# Antibody mutations against a MerR-type protein from Lysinibacillus

A leucine on a helix offered a greasy handhold in a site that also held a hydrophobic patch and an acidic loop. It belonged to our target, an HTH merR-type domain-containing protein from Lysinibacillus.

The target sequence: MKMNVKEVVKFTGRCKTVVYDHIGKIRLMDETFAYDENGDTYFSTVELAAYKKMLETIDITRSILKGIVALFKTLGKYEYLNDK

The starting antibody Fv: VH: EVQLVESGGGLVQPGGSLRLSCAASGFTLSRYLMSWVRQAPGKGLEWVSLIRVDRGRTYYADSVKGRFTISRDNSKNTLYLQMNSLRAEDTAVYYCARLGGLEAFGSPDVWGQGTLVTVSS VL: DIQMTQSPSSLSASVGDRVTITCQASQDTHGFGNWYQQKPGKAPKLLIYDNDTLQTGVPSRFSGSGSGTDFTFTISSLQPEDIATYYCQQESQSSLTFGQGTKVEIK

Co-folded model of the target and the binder:
Amino acid sequence: MKMNVKEVVKFTGRCKTVVYDHIGKIRLMDETFAYDENGDTYFSTVELAAYKKMLETIDITRSILKGIVALFKTLGKYEYLNDK
Amino acid sequence: EVQLVESGGGLVQPGGSLRLSCAASGFTLSRYLMSWVRQAPGKGLEWVSLIRVDRGRTYYADSVKGRFTISRDNSKNTLYLQMNSLRAEDTAVYYCARLGGLEAFGSPDVWGQGTLVTVSS
Amino acid sequence: DIQMTQSPSSLSASVGDRVTITCQASQDTHGFGNWYQQKPGKAPKLLIYDNDTLQTGVPSRFSGSGSGTDFTFTISSLQPEDIATYYCQQESQSSLTFGQGTKVEIK
């Protein structure tokens, strides 16, 4: 299952601008984030779950950086955390 | 010790070309986002270019698109900026910068000393 | 395309004074703001990232606050070694944007 940005907006309750700004921050480290096979922006089920964890972390900590760390941990993509 | 050292600056005529180098030590350059930032004499900081980790995708300020090329040589742990079709407004000190990882994500946290490029007749 | 506007462009204060610099982004990137110190003839130095987090080794008299489009940088008690130009900065879509800078001098 995959969701386009309109569906992500509805599912998360975040406006389109916020979602695209977050995608841009995530893609700073992972250029492949939220793409389908055609190169259009879509969230996979795993990416959506990680994004929800990111949003929860941002709401609690007020930090985009901690949110992005939580996203990459949830995705299991520890190589993007620059641990050497 | 983490260090960046720029070189290759100098005097060049308008329309000319110059290649800047940035040697990294104390860390593996290819594991970080890297950027060039310039500062015209007496002016503020202006972002020039960025190269990403994964596929090495590159990004440029509008003022330099089509004229400048950022690249790296991982075997030499060195970042480059090829500057073509130089103009007087490109005159500046050019800094290379490492963008931080986990702790300072996406933030230029290590800077070189800069190398001066002067574009003048 | 974001623009960062710093205020003031310059200021002069006495040792021990509280100094406040503001930065306004032209749009909210839903990201983080950074602050840099640049002493004459030197490269910039990252002081604060993620709006309010001090970089390792930065004295506690420096602080940051704000979010969205409005960011504030404060020196709680100005010291002679704090003479420098200060810059705010954000990232959007793999592009970096710096403010114009604020020159801080001692009276």

Every structure and binding outcome here was computed, with nothing measured. Numbering runs sequentially along each chain, without an antibody scheme.

That leucine was target Leu28, and both antibody chains met it at the start. The patch included target Met29, Leu65, Val69 and Leu81, while the loop carried target Asp30 and Glu31.

Trial 1. We began with heavy-chain p.Arg31Asp + p.Leu33Phe and light-chain p.Phe32Trp. The arginine had hydrogen-bonded to the backbone of target Lys84, the leucine had rested on target Leu28, and the phenylalanine had covered target Ile64 and Leu65. The variant was predicted to bind worse than the start. It could not be placed reliably, so the contacts offered no explanation.

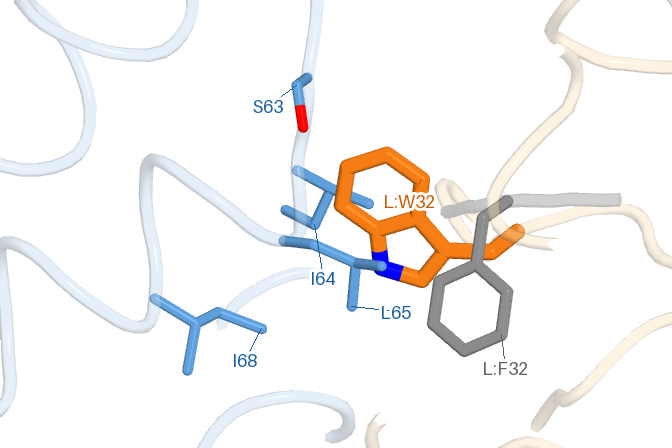
Light-chain p.Phe32Trp is overlaid on the earlier pose near target Ile64 and Leu65, with the old side chain gray, the new one orange and target residues blue. Only one of the repeated predictions is pictured each time, with dashes for its possible hydrogen bonds; some don't hold up in repeat predictions, and the text doesn't count them.

Trial 2. Next came heavy-chain p.Arg52Tyr and light-chain p.His30Leu + p.Ser94Arg. The arginine had bonded to the target backbone at Arg27 and Leu28 and paired with target Glu31. The histidine had hydrogen-bonded to target Asp21, while the serine grazed target Leu28. This combination was predicted to bind worse, and its position was uncertain. Losing those polar partnerships was a plausible cause.

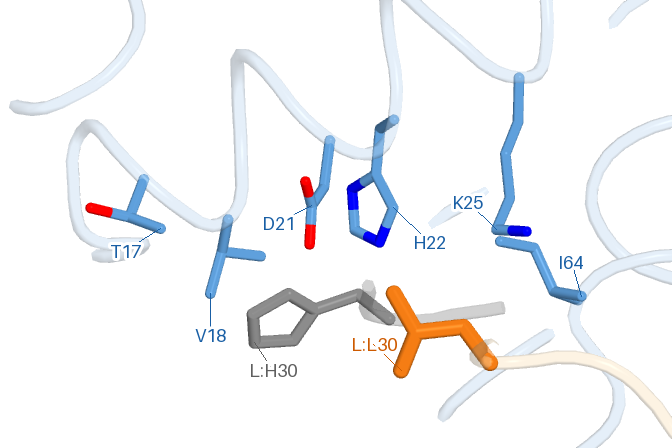
Light-chain p.His30Leu appears beside target Val18, Asp21 and Lys25.

Trial 3. Light-chain p.His30Gly + p.Tyr49Phe + p.Asp50Lys replaced the same histidine and the tyrosine and aspartate lying against target Leu65. The aspartate had also hydrogen-bonded to target Ser63. Predicted to bind worse, the variant was dropped. No dependable pose emerged to show which mutation mattered.

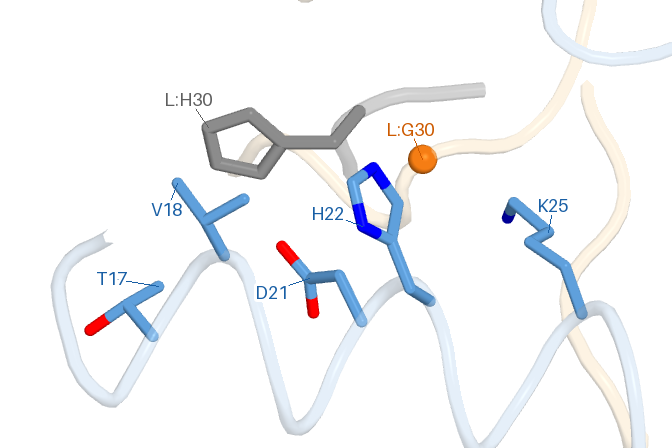
Light-chain p.His30Gly is overlaid on the earlier pose near target Val18 and Asp21.

Trial 4. Heavy-chain p.Arg31Met + p.Gly100Tyr + p.Phe105Tyr changed the arginine at target Lys84, a glycine without a regular partner, and a phenylalanine nestled among target Leu28, Met29, Leu65 and Ile68. The result was predicted to bind worse. Its placement was unresolved, though an added hydroxyl and extra bulk might have suited that greasy patch poorly.

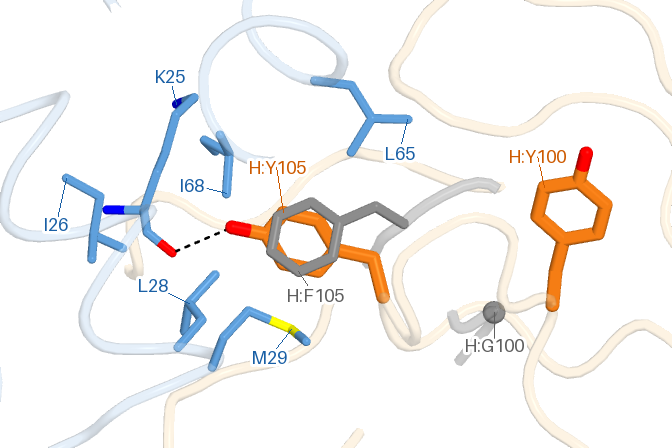
Heavy-chain p.Gly100Tyr + p.Phe105Tyr is shown with target Leu28, Met29, Leu65 and Ile68.

Trial 5. Heavy-chain p.Leu33Tyr + p.Arg57Asn joined light-chain p.Thr29Asn. The leucine had touched target Leu28, the arginine had formed a salt bridge with target Glu31, and the threonine had brushed target Asp21 and Lys25. Again the variant was predicted to bind worse. Without a trustworthy pose, crowding and the missing charge pair were only guesses.

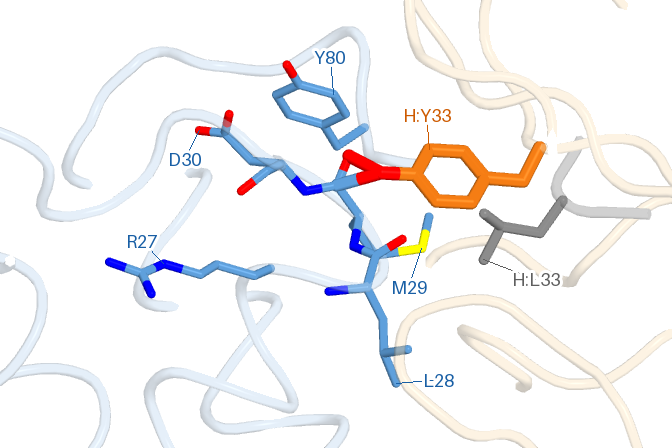
Heavy-chain p.Leu33Tyr appears near target Leu28, Met29 and Asp30.

Trial 6. Light-chain p.Gln93Arg replaced a glutamine that skimmed target Tyr20 and Gly24. It was predicted to bind about as well as the start, which remained the best design so far. The arginine lay against target Tyr20 and formed a salt bridge with target Asp21. Perhaps the cost of ordering and dehydrating a long, charged side chain cancelled the gain.

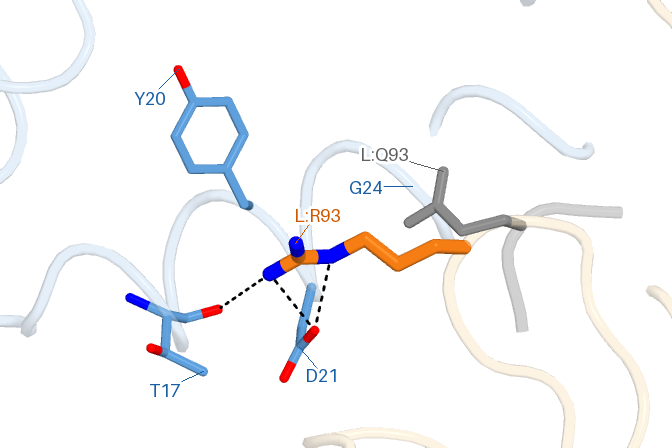
Light-chain p.Gln93Arg is drawn with target Tyr20, Asp21 and Gly24.

Trial 7. Heavy-chain p.Arg31Ser + p.Leu33Val + p.Leu102Asp altered the partners of target Lys84 and Leu28, along with a leucine seated on target Val69 and Leu81. This design was predicted to bind worse and found no clear seat. A charge facing hydrophobic residues was a likely liability, although it was not tested alone.

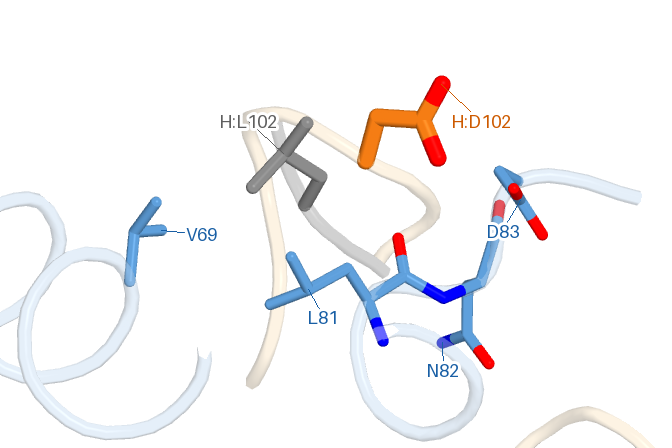
Heavy-chain p.Leu102Asp is overlaid on the earlier pose beside target Val69 and Leu81.

Trial 8. Heavy-chain p.Asp54Ser + p.Phe105Leu came with light-chain p.Glu91Met. The aspartate had hydrogen-bonded to target Tyr80 near the like-charged target Asp30, and the phenylalanine had occupied the hydrophobic patch. The glutamate had paired with target Lys25 and touched target Leu28. The variant was predicted to bind better and became the best design so far. In a shifted pose, the new leucine met target Met29 and Leu65, the methionine rested on target Leu28, and the serine grazed target Glu31. A closer nonpolar fit may have helped, but no single mutation could take the credit.

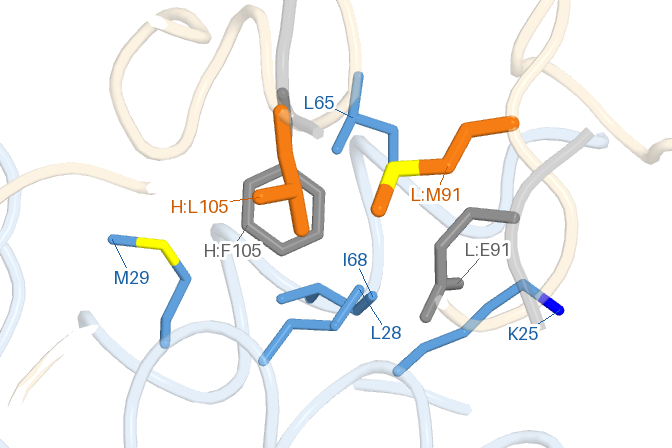
Heavy-chain p.Phe105Leu and light-chain p.Glu91Met appear with target Lys25, Leu28, Met29 and Leu65.

Trial 9. Heavy-chain p.Ser54Asp put aspartate back where serine had grazed target Glu31. The design was predicted to bind about equally well, so serine stayed. The aspartate hydrogen-bonded to the backbone of target Asp30 and Glu31 but approached their negative charges, and these effects may have balanced. Removing it had probably not driven the preceding gain.

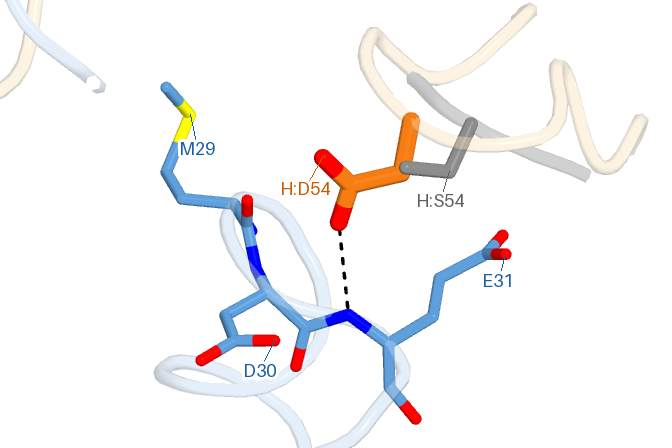
Heavy-chain p.Ser54Asp is shown beside target Met29, Asp30 and Glu31.

Trial 10. Light-chain p.Gln93Val replaced a glutamine that by now hydrogen-bonded to target Asp21. Predicted to bind better, this became the best design so far. The valine sat against target Gly24 and Lys25. Glycine leaves room on a helix surface, which a compact nonpolar side chain may have filled at little cost in flexibility.

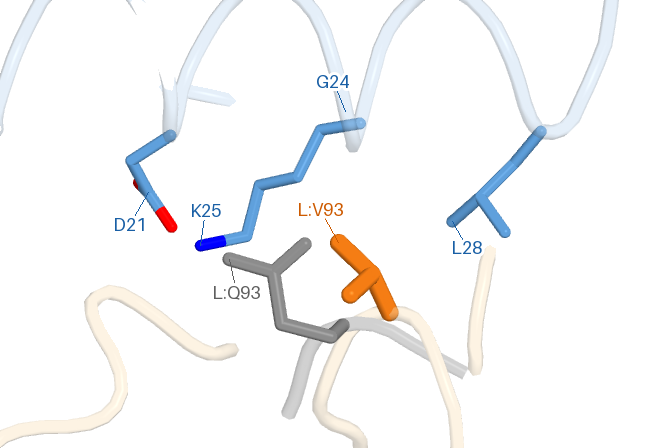
Light-chain p.Gln93Val appears with target Asp21, Gly24 and Lys25.

Trial 11. Heavy-chain p.Ser54Asp was tried on this new background, where the serine still only brushed target Glu31. It was predicted to bind much the same and was not kept. This time the aspartate made no lasting contact, consistent with a position contributing little.

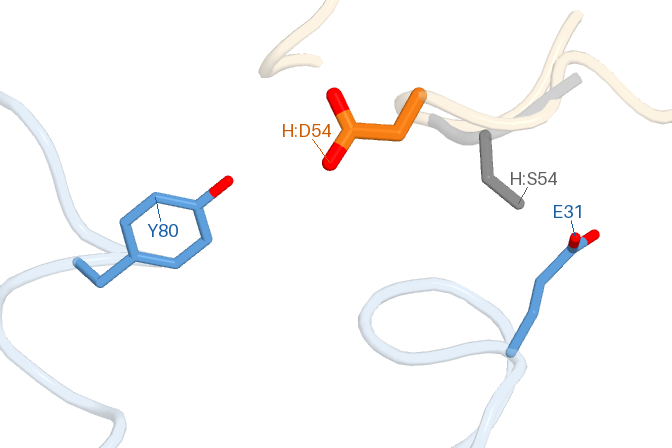
Heavy-chain p.Ser54Asp is drawn with target Glu31 and Tyr80.

Trial 12. Heavy-chain p.Leu33His + p.Ser54Asp + p.Pro108Ile changed a leucine that now scarcely reached target Leu28, the serine near target Glu31, and a proline with no consistent target contact. The variant was predicted to bind far better, and all three mutations were carried forward. The pose shifted, and the histidine leaned on target Met29. Both it and heavy-chain Arg52 hydrogen-bonded to the backbone of target Leu28 and Met29. The aspartate bonded to the backbone of target Glu31, while the isoleucine found no steady target partner. Satisfying the target's exposed backbone seemed the likeliest reason, though the histidine was never tested alone.

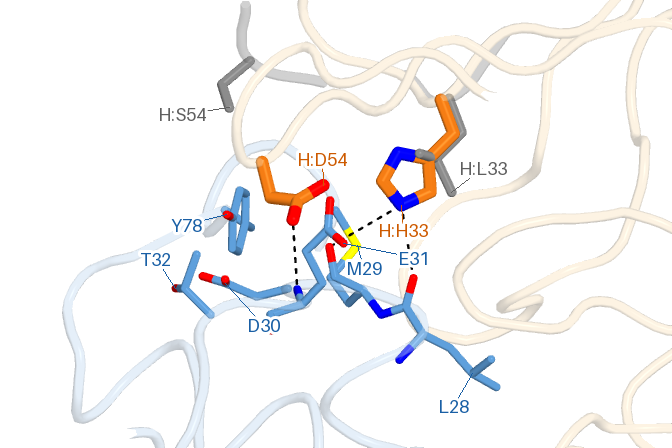
Heavy-chain p.Leu33His + p.Ser54Asp appears near target Leu28 through Thr32, with the old binder overlaid on the new pose.

Trial 13. Heavy-chain p.His33Asn + p.Arg55Gly accompanied light-chain p.Val93Ile. The histidine had held the target backbone, the arginine had touched target Thr32, and the valine now lay on target Arg27 and Glu31. This set was predicted to bind far worse. Isoleucine kept the valine's contacts, but asparagine hardly reached target Met29, glycine lost target Thr32, and heavy-chain Arg52 lost its bond to target Arg27. A loosened heavy-chain grip was the probable cause.

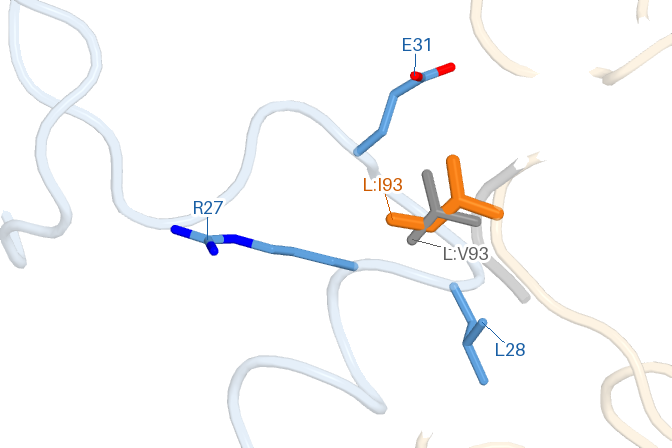
Light-chain p.Val93Ile is shown with target Arg27, Leu28 and Glu31.

Trial 14. Heavy-chain p.Tyr32His + p.Arg55Lys + p.Arg57Tyr replaced residues touching target Leu81, Thr32 and, faintly, Glu31, respectively. The variant was predicted to bind worse than the best design so far. Lysine kept target Thr32 and the new tyrosine met target Glu31, but the new histidine left target Leu81. Heavy-chain His33 also lost its bond to target Met29, so the losses may have outweighed the added contact.

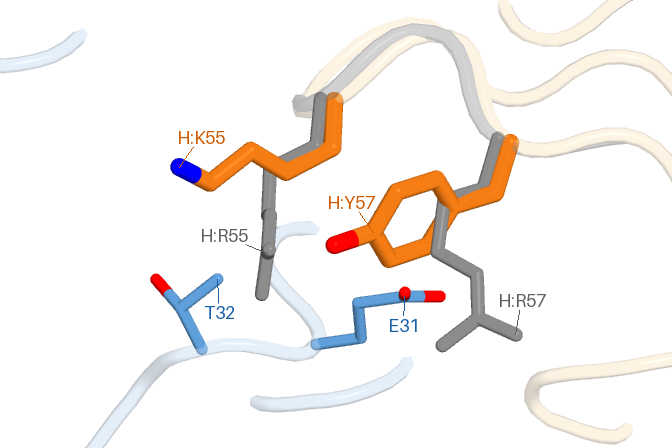
Heavy-chain p.Arg55Lys + p.Arg57Tyr appears beside target Glu31 and Thr32.

Trial 15. Heavy-chain p.Leu105Val was combined with light-chain p.Phe32Tyr + p.Ser92Pro. The leucine and phenylalanine had both spanned target Leu28 and Leu65, while the serine skimmed target Leu28. The design was predicted to bind far worse. The tyrosine hydrogen-bonded to target Lys25, but both it and the valine lost target Leu65, and the proline made no steady contact. Poorer coverage of the patch, or a proline-distorted loop, could have been responsible.

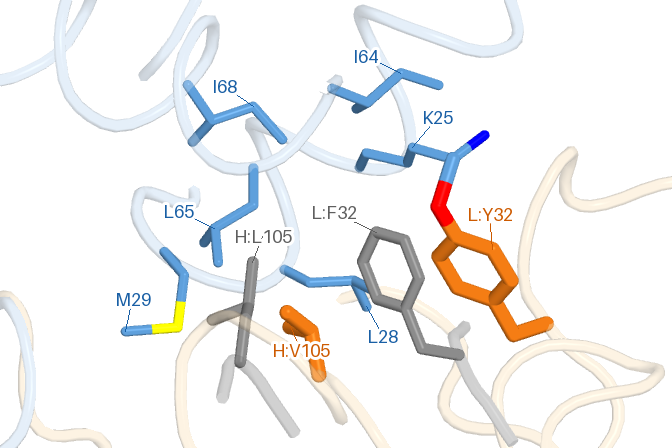
Heavy-chain p.Leu105Val and light-chain p.Phe32Tyr are drawn with target Lys25, Leu28, Met29 and Leu65.

The best design overall came from trial 12 and was predicted to bind far better than the start, with a confidently modelled interface. It carried heavy-chain p.Leu33His + p.Phe105Leu + p.Pro108Ile and light-chain p.Glu91Met + p.Gln93Val, with heavy-chain position 54 back at aspartate.

Its sequence: VH: EVQLVESGGGLVQPGGSLRLSCAASGFTLSRYHMSWVRQAPGKGLEWVSLIRVDRGRTYYADSVKGRFTISRDNSKNTLYLQMNSLRAEDTAVYYCARLGGLEALGSIDVWGQGTLVTVSS VL: DIQMTQSPSSLSASVGDRVTITCQASQDTHGFGNWYQQKPGKAPKLLIYDNDTLQTGVPSRFSGSGSGTDFTFTISSLQPEDIATYYCQQMSVSSLTFGQGTKVEIK

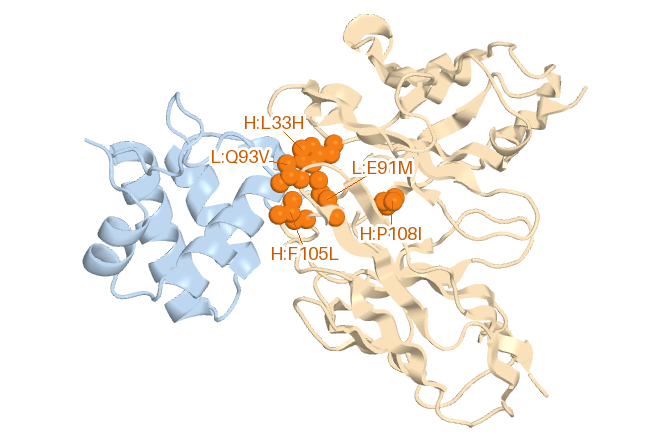
The final complex shows the target in pale blue and the binder in pale orange, with side chains that differ from the start as orange spheres.

So what did this target want? The predictions favored hydrogen-bond donors for its backbone from Arg27 to Met29, supplied by heavy-chain His33 and Arg52, with the arginine also pairing with target Glu31. They also favored nonpolar cover: heavy-chain Leu105 and light-chain Phe32 across target Leu28 and Leu65, light-chain Met91 on target Leu28, and heavy-chain Tyr32 and Leu102 on target Leu81. Compact valine at light-chain position 93 gave the only gain traced to one mutation, while heavy-chain position 54 accepted either serine or aspartate.

The predictions disfavored combinations that removed those donors, put charge into the hydrophobic patch or shortened heavy-chain Leu105, though each warning came from mutations made together. An extra salt bridge to target Asp21 was not enough on its own to improve predicted binding.